Tuning a minibinder against a Flavobacteriales CoA pyrophosphatase

The target is CoA pyrophosphatase from a Flavobacteriales bacterium, possibly just one domain of it: MMDEITARLSERMTSPLPGLVAQLKMASKLRQKAAASYNPDMSTARIGAVLIALYPDNGVLRTVLMKRPDYDGTHSGQVSFPGGKLEDSDSGIVEAALREAEEEVNIKPSDVQVIGQLTQLYIPPSNFLVHPVLGILKSKPDFIADDHEVESIHTPELSYLFREDIVGEKEILLSTGFKFKTPYFKVDGHVVWGATAMMIAELQELFDDIPLGR

The starting binder has 93 residues: MKEKEEREARIKLDLLLMIEALLIDKPYIDREDALRQVKNLVKTNPEVKESKEFLELIREILELMSEKFGDSEELEEFKEEIDEILEEFEEEN

Here is the predicted structure of the unmutated complex.
């Protein structure tokens, strides 16, 4: 299973990525408007990386997401892939993604076969550019949540993550009267939206011609 | 003027994107970076201080930063600055 997945993903990565068009399918209307009308200068952006780790568990392919604690202790913390900012000590994007994944969820860098990177994703309000690193593991990691950085770890099946019936839309009304709507994935009772959902949307299209088994 | 309307539309889009990011993209937002971006937006766009709508959006951003990241002396000082300007709008009416 994993040798075939690795081979097919490696071959797929030699073709153009699904890209921003795929990402925008899970973007809010506001974010879509910005993409159509903005041409930001990303050269000064702060750089970050996440690890999209794929691993086998009982015959199915899974990924790992984490929820960071919120400041006020509410259940409003958001789900994301392991990752963080590029630091001066990192040799590059891949090292940053692997370093953060080890620190946050105990994925060992030597266990990860890096396939490549998906489409970088710019977050205008913080001038932050996120690079998703796609990695394959041959076995299930021994996940250990960092007590300080991670509230919980979530390991959805990839096939479940790609189902249409987990997609919803949420409307948020601000005290100023402004409303905005955004799509989301409902994963194990958690809302996954924003940049993380946009990365999942591209990942889904990457697998369009790659059967997930079963 | 068309140019002024385009600038104001861009300012509003930037402010609304910040609000959205604080609500749905917190893992990719650093409080200090976000606060600096809002301060720079106000500094480089003087018309913001003349718009009750923009100032109210900024206040929403600052409250969301407090909810998501907690308060700081710098954040509280900026909230007070914005609130003082908003009070002047009430005095003119």
């Amino acid at each position: 299973m994993m040798d075939e997945i690795t081979a097919r993903l490696s071959e797929r990565m030699t073709s153009p990525l699904p890209g921003l068009v795929a990402q925008l399918k899970m973007a809010s209307k506001l974010r879509q408007k910005a993409a159509a009308s903005y041409n930001p200068d990303m050269s000064t952006a702060r750089i970050g990386a996440v690890l999209i780790a794929l691993y086998p568990d009982n015959g199915v392919l899974r990924t790992v997401l984490m929820k960071r604690p919120d400041y006020d202790g509410t259940h409003s913390g958001q789900v994301s892939f392991p990752g963080g900012k590029l630091e001066d000590s990192d040799s590059g994007i891949v090292e940053a993604a692997l370093r953060e994944a080890e620190e946050e969820v105990n994925i060992k860098p030597s266990d990860v076969q890096v396939i490549g990177q998906l489409t970088q994703l710019y977050i205008p309000p913080s001038n932050f550019l996120v690079h998703p690193v796609l990695g394959i593991l041959k076995s299930k990691p021994d996940f250990i949540a960092d007590d300080h950085e991670v509230e919980s770890i979530h390991t959805p099946e990839l096939s479940y993550l790609f189902r249409e019936d987990i997609v919803g839309e949420k409307e948020i009304l601000l005290s100023t009267g402004f409303k905005f709507k955004t799509p989301y994935f409902k994963v194990d009772g958690h809302v996954v939206w924003g940049a993380t959902a946009m990365m999942i949307a591209e990942l889904q299209e990457l697998f369009d011609d790659i059967p997930l088994g079963r | 003027m068309k140019e002024k309307e385009e600038r104001e539309a861009r300012i509003k889009l930037d402010l609304l994107l910040m609000i959205e990011a604080l609500l749905i993209d917190k893992p990719y937002i650093d409080r200090e970076d976000a606060l600096r971006q809002v301060k720079n937006l106000v500094k480089t766009n003087p018309e913001v201080k003349e718009s009750k709508e923009f100032l109210e959006l900024i206040r929403e951003i600052l409250e969301l930063m407090s909810e998501k990241f907690g308060d700081s002396e710098e954040l509280e000082e900026f909230k007070e600055e914005i609130d003082e300007i908003l009070e002047e709008f009430e005095e003119e009416n």

The binder's first helix lies against target L30, A34, Y38, F178 and F180. The following loop sets D25 beside target R31, and Y28 among target I123, F128, V130, A195 and M199. D30 and D33 meet the target's basic K85 and R46, while helix 4 reaches target S175. All structures and outcomes here are computed, not measured. Each variant is built on the incumbent, the best design so far, and residues belong to the binder unless marked as the target's.

The first variant swaps K to Y at position 68 in helix 4, where lysine only grazes target Y71. With this swap, predicted binding improves, and the variant becomes the incumbent. Y68 makes a backbone-to-backbone hydrogen bond with target Y71, so the benefit may come from how the helix sits.

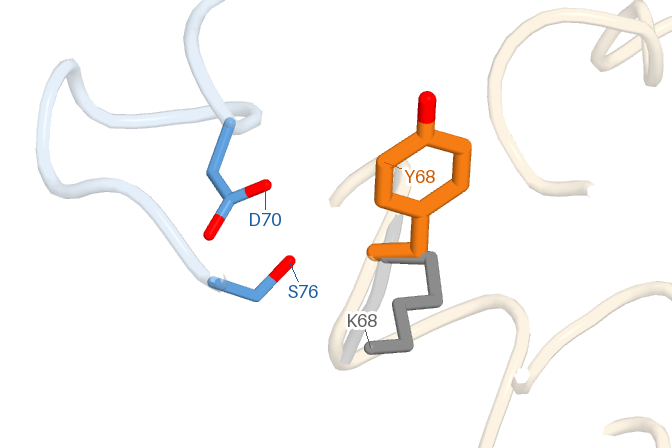
K to Y at position 68 near target D70 and S76, with the old side chain gray, the new one orange and target residues blue. These views use one predicted model apiece and draw its polar contacts as dashes; the text goes by what most predictions agree on, which may be fewer bonds.

Next door comes E to M at position 67, where glutamate has no lasting target contact. Assuming the binder acquires it, the complex is expected to be about as stable as before. Methionine merely brushes target Y71, probably too lightly to matter, and is not kept.

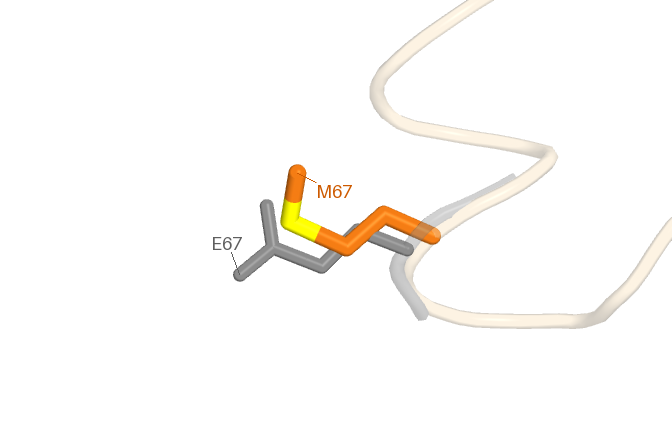
E to M at position 67, with no target residue near enough to draw.

Now take L to F at position 16, E to R at 20 and F to I at 69. In helix 1, L16 touches target L30 and F178, while E20 hydrogen-bonds to target S28 and rests against target L30 and F180. F69 grazes target Y71. After these swaps, predicted affinity is lower. F16 keeps the same partners and I69 loses contact. R20 brings a positive charge close to target R31, a plausible but unisolated cause.

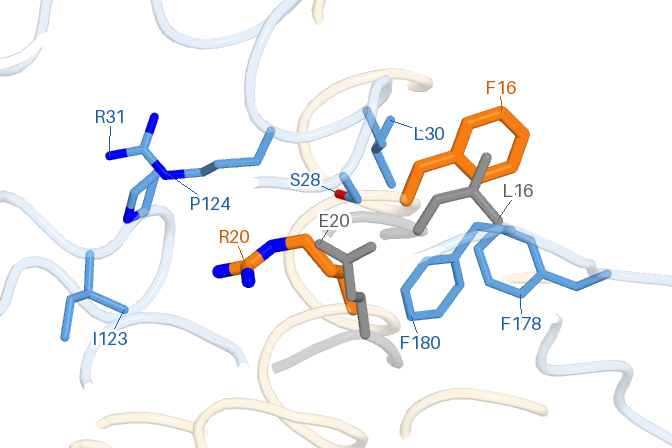
E to R at position 20 and L to F at 16, with target L30, R31, F178 and F180.

Another variant combines E to R at position 20, D to E at 25 and F to H at 69. D25 forms a salt bridge with target R31, fits against target G194 and A195, and hydrogen-bonds to the latter's backbone. Predicted binding after these swaps: greatly reduced. No reliable pose emerges. Since R20 did less harm in the previous variant, the longer acid at 25 is a suspect.

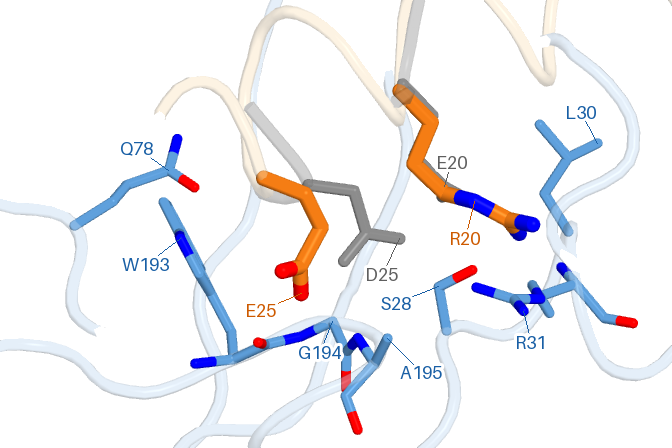
D to E at position 25 and E to R at 20, overlaid on the incumbent's pose near target R31, G194 and A195.

Next are D to P at position 25, Y to T at 28 and L to I at 57. Y28 fills its hydrophobic patch and hydrogen-bonds to target T196, while L57 in helix 4 skims target T176. Here, modelled binding suffers badly, and the binder cannot be placed with confidence. Proline removes the acid and threonine is much smaller than tyrosine, so either could unseat the loop.

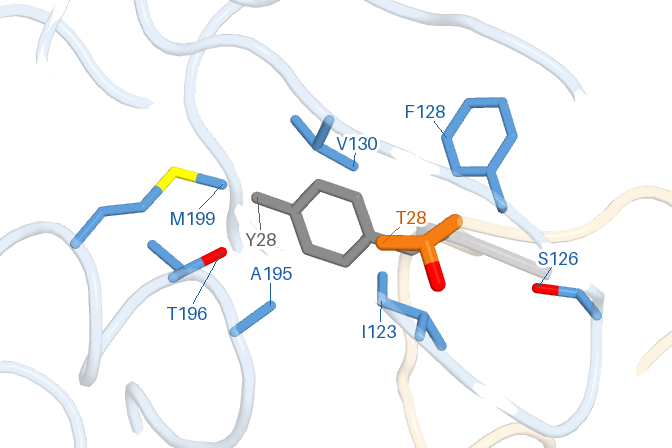
Y to T at position 28, overlaid on the incumbent's pose among target I123, F128, V130 and M199.

Consider E to H at position 20, R to K at 36 and E to G at 60. R36 in helix 2 sits near the like-charged target R46, and E60 hydrogen-bonds to target S175. With these acquired, the complex is predicted to be less stable. H20 keeps the bond to target S28 and also meets target R31, while K36 and G60 make no lasting contact. Crowding at 20 or glycine loosening helix 4 could be responsible.

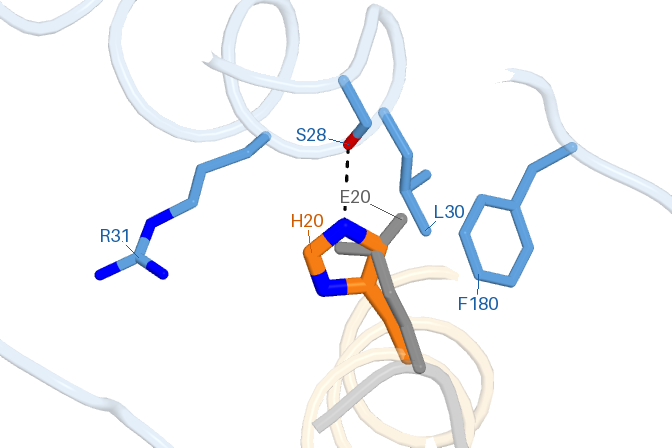
E to H at position 20, with target S28, L30, R31 and F180.

Then come L to E at position 16 and E to S at 20, both replacing residues that touch target L30, plus R to H at 36. Afterward, computed affinity is about the same, and the incumbent stays. E16 retains target F178, S20 retains target F180, and H36 is out of contact. The bond to target S28 and even D25's salt bridge disappear, suggesting neither is indispensable.

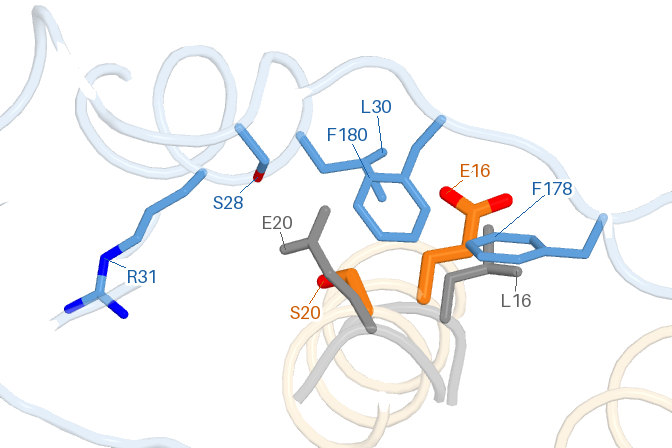
E to S at position 20 and L to E at 16, with target L30, F178 and F180.

Another set is L to Y at position 13, E to D at 20 and G to L at 70. L13 lies against target L30 and Y38, and loop residue G70 brushes target Y71. Modelled binding after these swaps: reduced. Y13 meets target L30 and A34, D20 still bonds to target S28, and L70 reaches target D72. These contacts do not explain the drop.

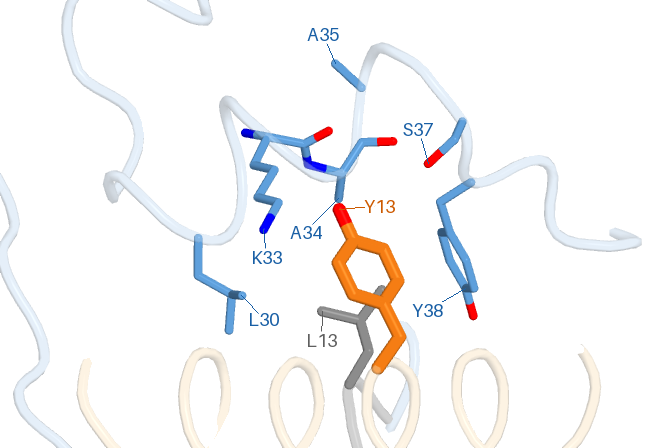
L to Y at position 13, with target L30, A34 and Y38.

A single swap follows, I to L at position 24, where the end of helix 1 meets target T182, W193 and G194. On this one, predicted binding is essentially unaffected, so isoleucine stays. Leucine reaches the same residues, as might be expected of an equally sized hydrophobic side chain.

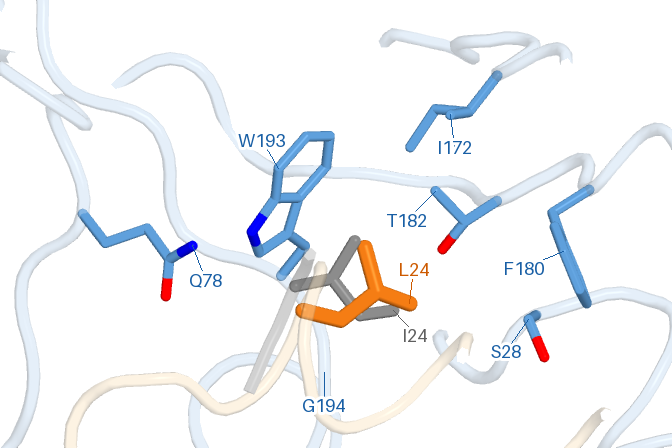
I to L at position 24, with target T182, W193 and G194.

The next variant replaces acids: E to Q at position 20, D to G at 25 and D to Y at 30, where aspartate forms a salt bridge with target K85. Assuming these swaps, the modelled complex is far less stable. Q20 keeps the bond to target S28, and Y30 leans on target K85 and F128 without the charge pairing. G25 has only a backbone bond to target Q78. Losing the loop's acids is the likely cost.

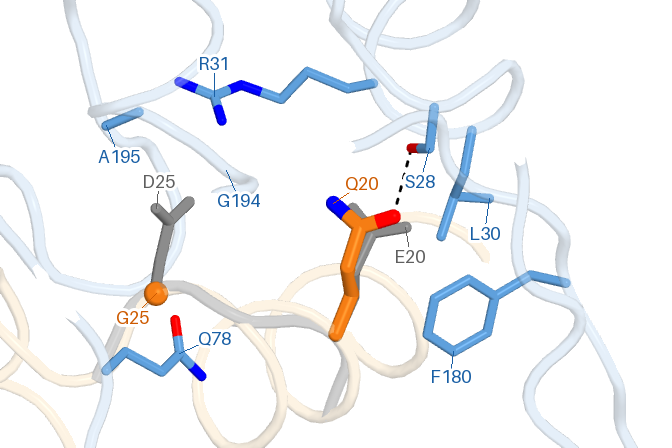
E to Q at position 20 and D to G at 25, with target S28, R31, Q78 and A195.

Now try L to P at position 16, D to H at 30 and D to E at 33. L16 touches target L30 and F178, while the aspartates pair with target K85 and R46 respectively. After these swaps, predicted affinity is much lower, with no trustworthy pose. Proline inside helix 1 probably disrupts it, though the other swaps may contribute.

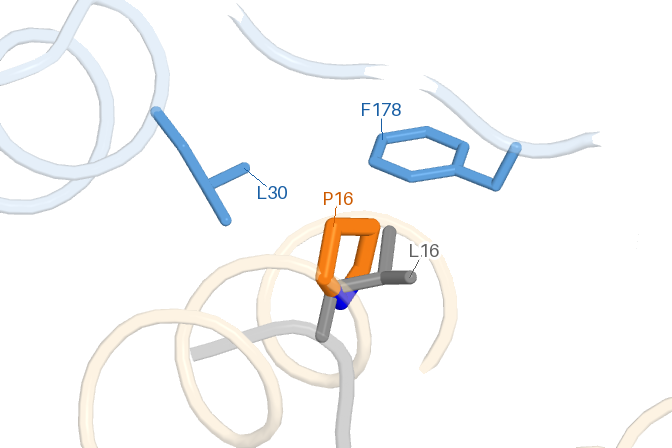
L to P at position 16, overlaid on the incumbent's pose beside target L30 and F178.

E to S at position 20 returns, with Q to I at 37 and L to T at 57. Q37 in helix 2 rests on target S126. Predicted binding after this set: about unchanged, so nothing carries forward. S20 touches target F180, I37 keeps target S126, and T57 skims target T176 and F178. Serine again seems tolerable at 20.

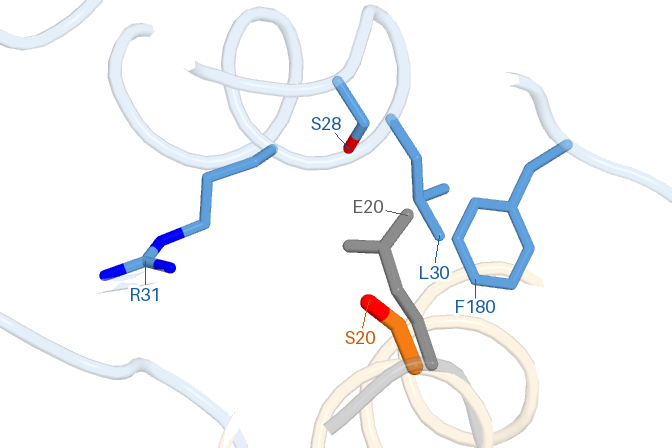
E to S at position 20, with target S28, L30, R31 and F180.

Next come M to L at position 18, K to E at 26 and Q to R at 37. M18 touches target P125, and K26 bonds through its backbone to target Q78. As for computed binding, it hardly moves, and the incumbent remains. L18 and R37 keep their predecessors' partners. E26 gains a salt bridge with target R31 and a bond to the backbone of target A195, perhaps offset by contacts lost at A21, L23 and I24.

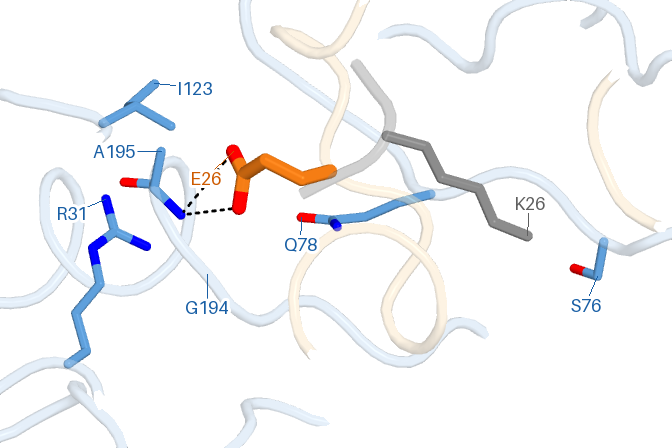
K to E at position 26, with target R31, Q78 and A195.

Take L to Y at position 16, R to Q at 36 and E to Y at 60, whose old residues lie by target F178, R46 and S175 respectively. If the binder acquires them, the complex is predicted to be about as stable as before, so they are not kept. Y16 contacts target L174, F178 and F180, Y60 trades its hydrogen bond for packing against target L174, and Q36 is out of contact. Extra aromatic bulk seems to buy little here.

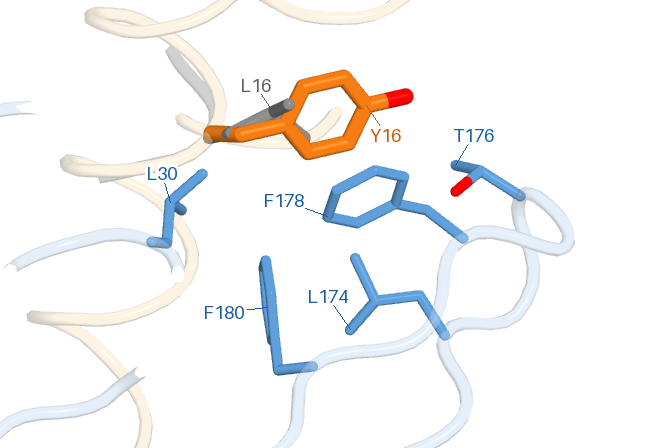
L to Y at position 16, with target L174, F178 and F180.

Another variant carries I to M at position 24, D to I at 25 and F to W at 69. I24 and D25 both touch target G194, and F69 grazes target Y71. After these swaps, modelled affinity is far lower. M24 spreads to target I123 and A195, and W69 remains marginal. I25 shifts to target I123 and F128, and that greasy contact probably cannot replace aspartate's polar anchoring.

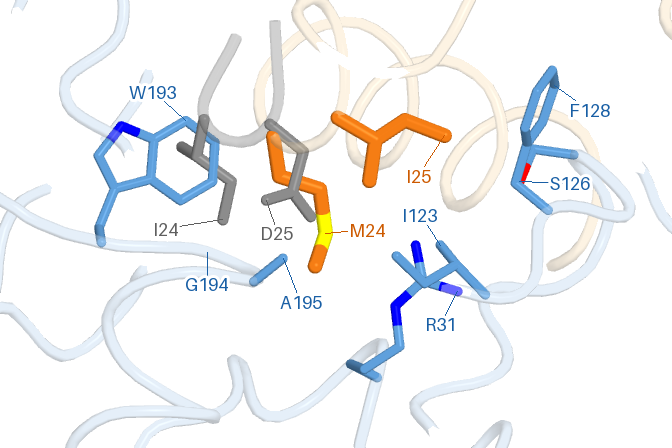
I to M at position 24 and D to I at 25, with target R31, I123, F128 and W193.

Now consider K to P at position 26, P to Q at 27 and D to V at 33. K26 and P27 touch target Q78, P27 also meets target S80, and D33 pairs with target R46. Predicted binding after these swaps: improved, making this the incumbent. P26 and Q27 both lie against target Q78, and V33 against target S126. I29 gains target P125 and D30 a backbone bond to target S126, although Y28 loses its hydrogen bonds. Moving the proline may reshape the loop favorably, but no swap can be credited alone.

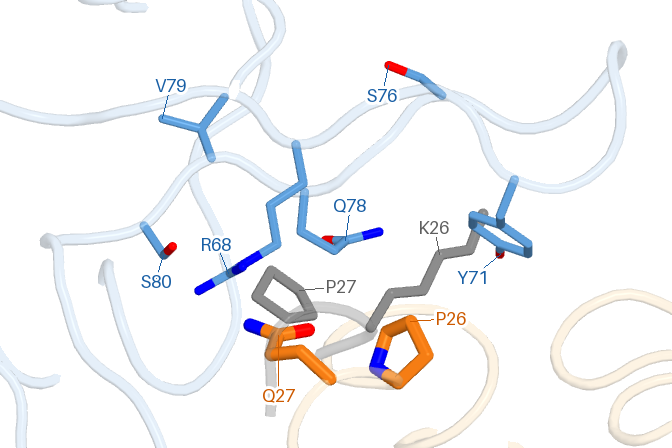
P to Q at position 27 and K to P at 26, with target Q78 and S80.

The best design overall carries Y68, P26, Q27 and V33, and its interface is confidently predicted: MKEKEEREARIKLDLLLMIEALLIDPQYIDREVALRQVKNLVKTNPEVKESKEFLELIREILELMSEYFGDSEELEEFKEEIDEILEEFEEEN

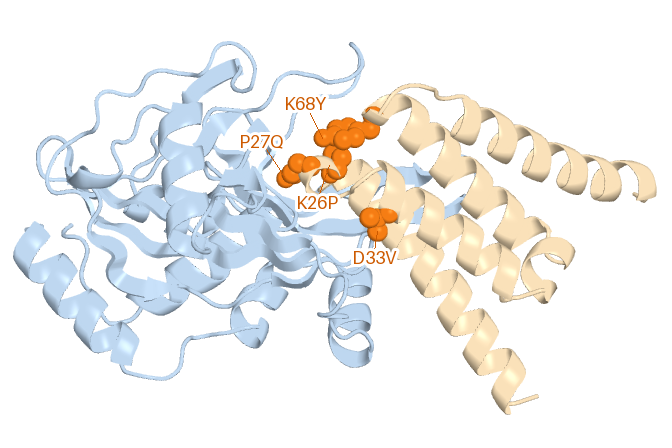
The final complex, with the target pale blue, the binder pale orange and the changed side chains as orange spheres.

The predictions favor an unbroken first helix with hydrophobic side chains at 13, 16, 17, 19 and 24, facing target L30, Y38, F178, F180 and W193, though 16 also tolerates glutamate in one combination. In the loop they favor aspartate at 25, beside target R31 and the backbone of target A195. Every variant replacing it fares far worse, although always with other swaps present. They also support keeping an aromatic at 28 for the patch around target F128 and, less certainly, an acid at 30 for target K85.

The predicted gains come from tyrosine at 68, by target Y71, and from P26, Q27 and V33 together. Position 20 appears comfortable as glutamate or serine. The modelled results argue against arginine there, proline within helix 1, and stripping the loop of its acids.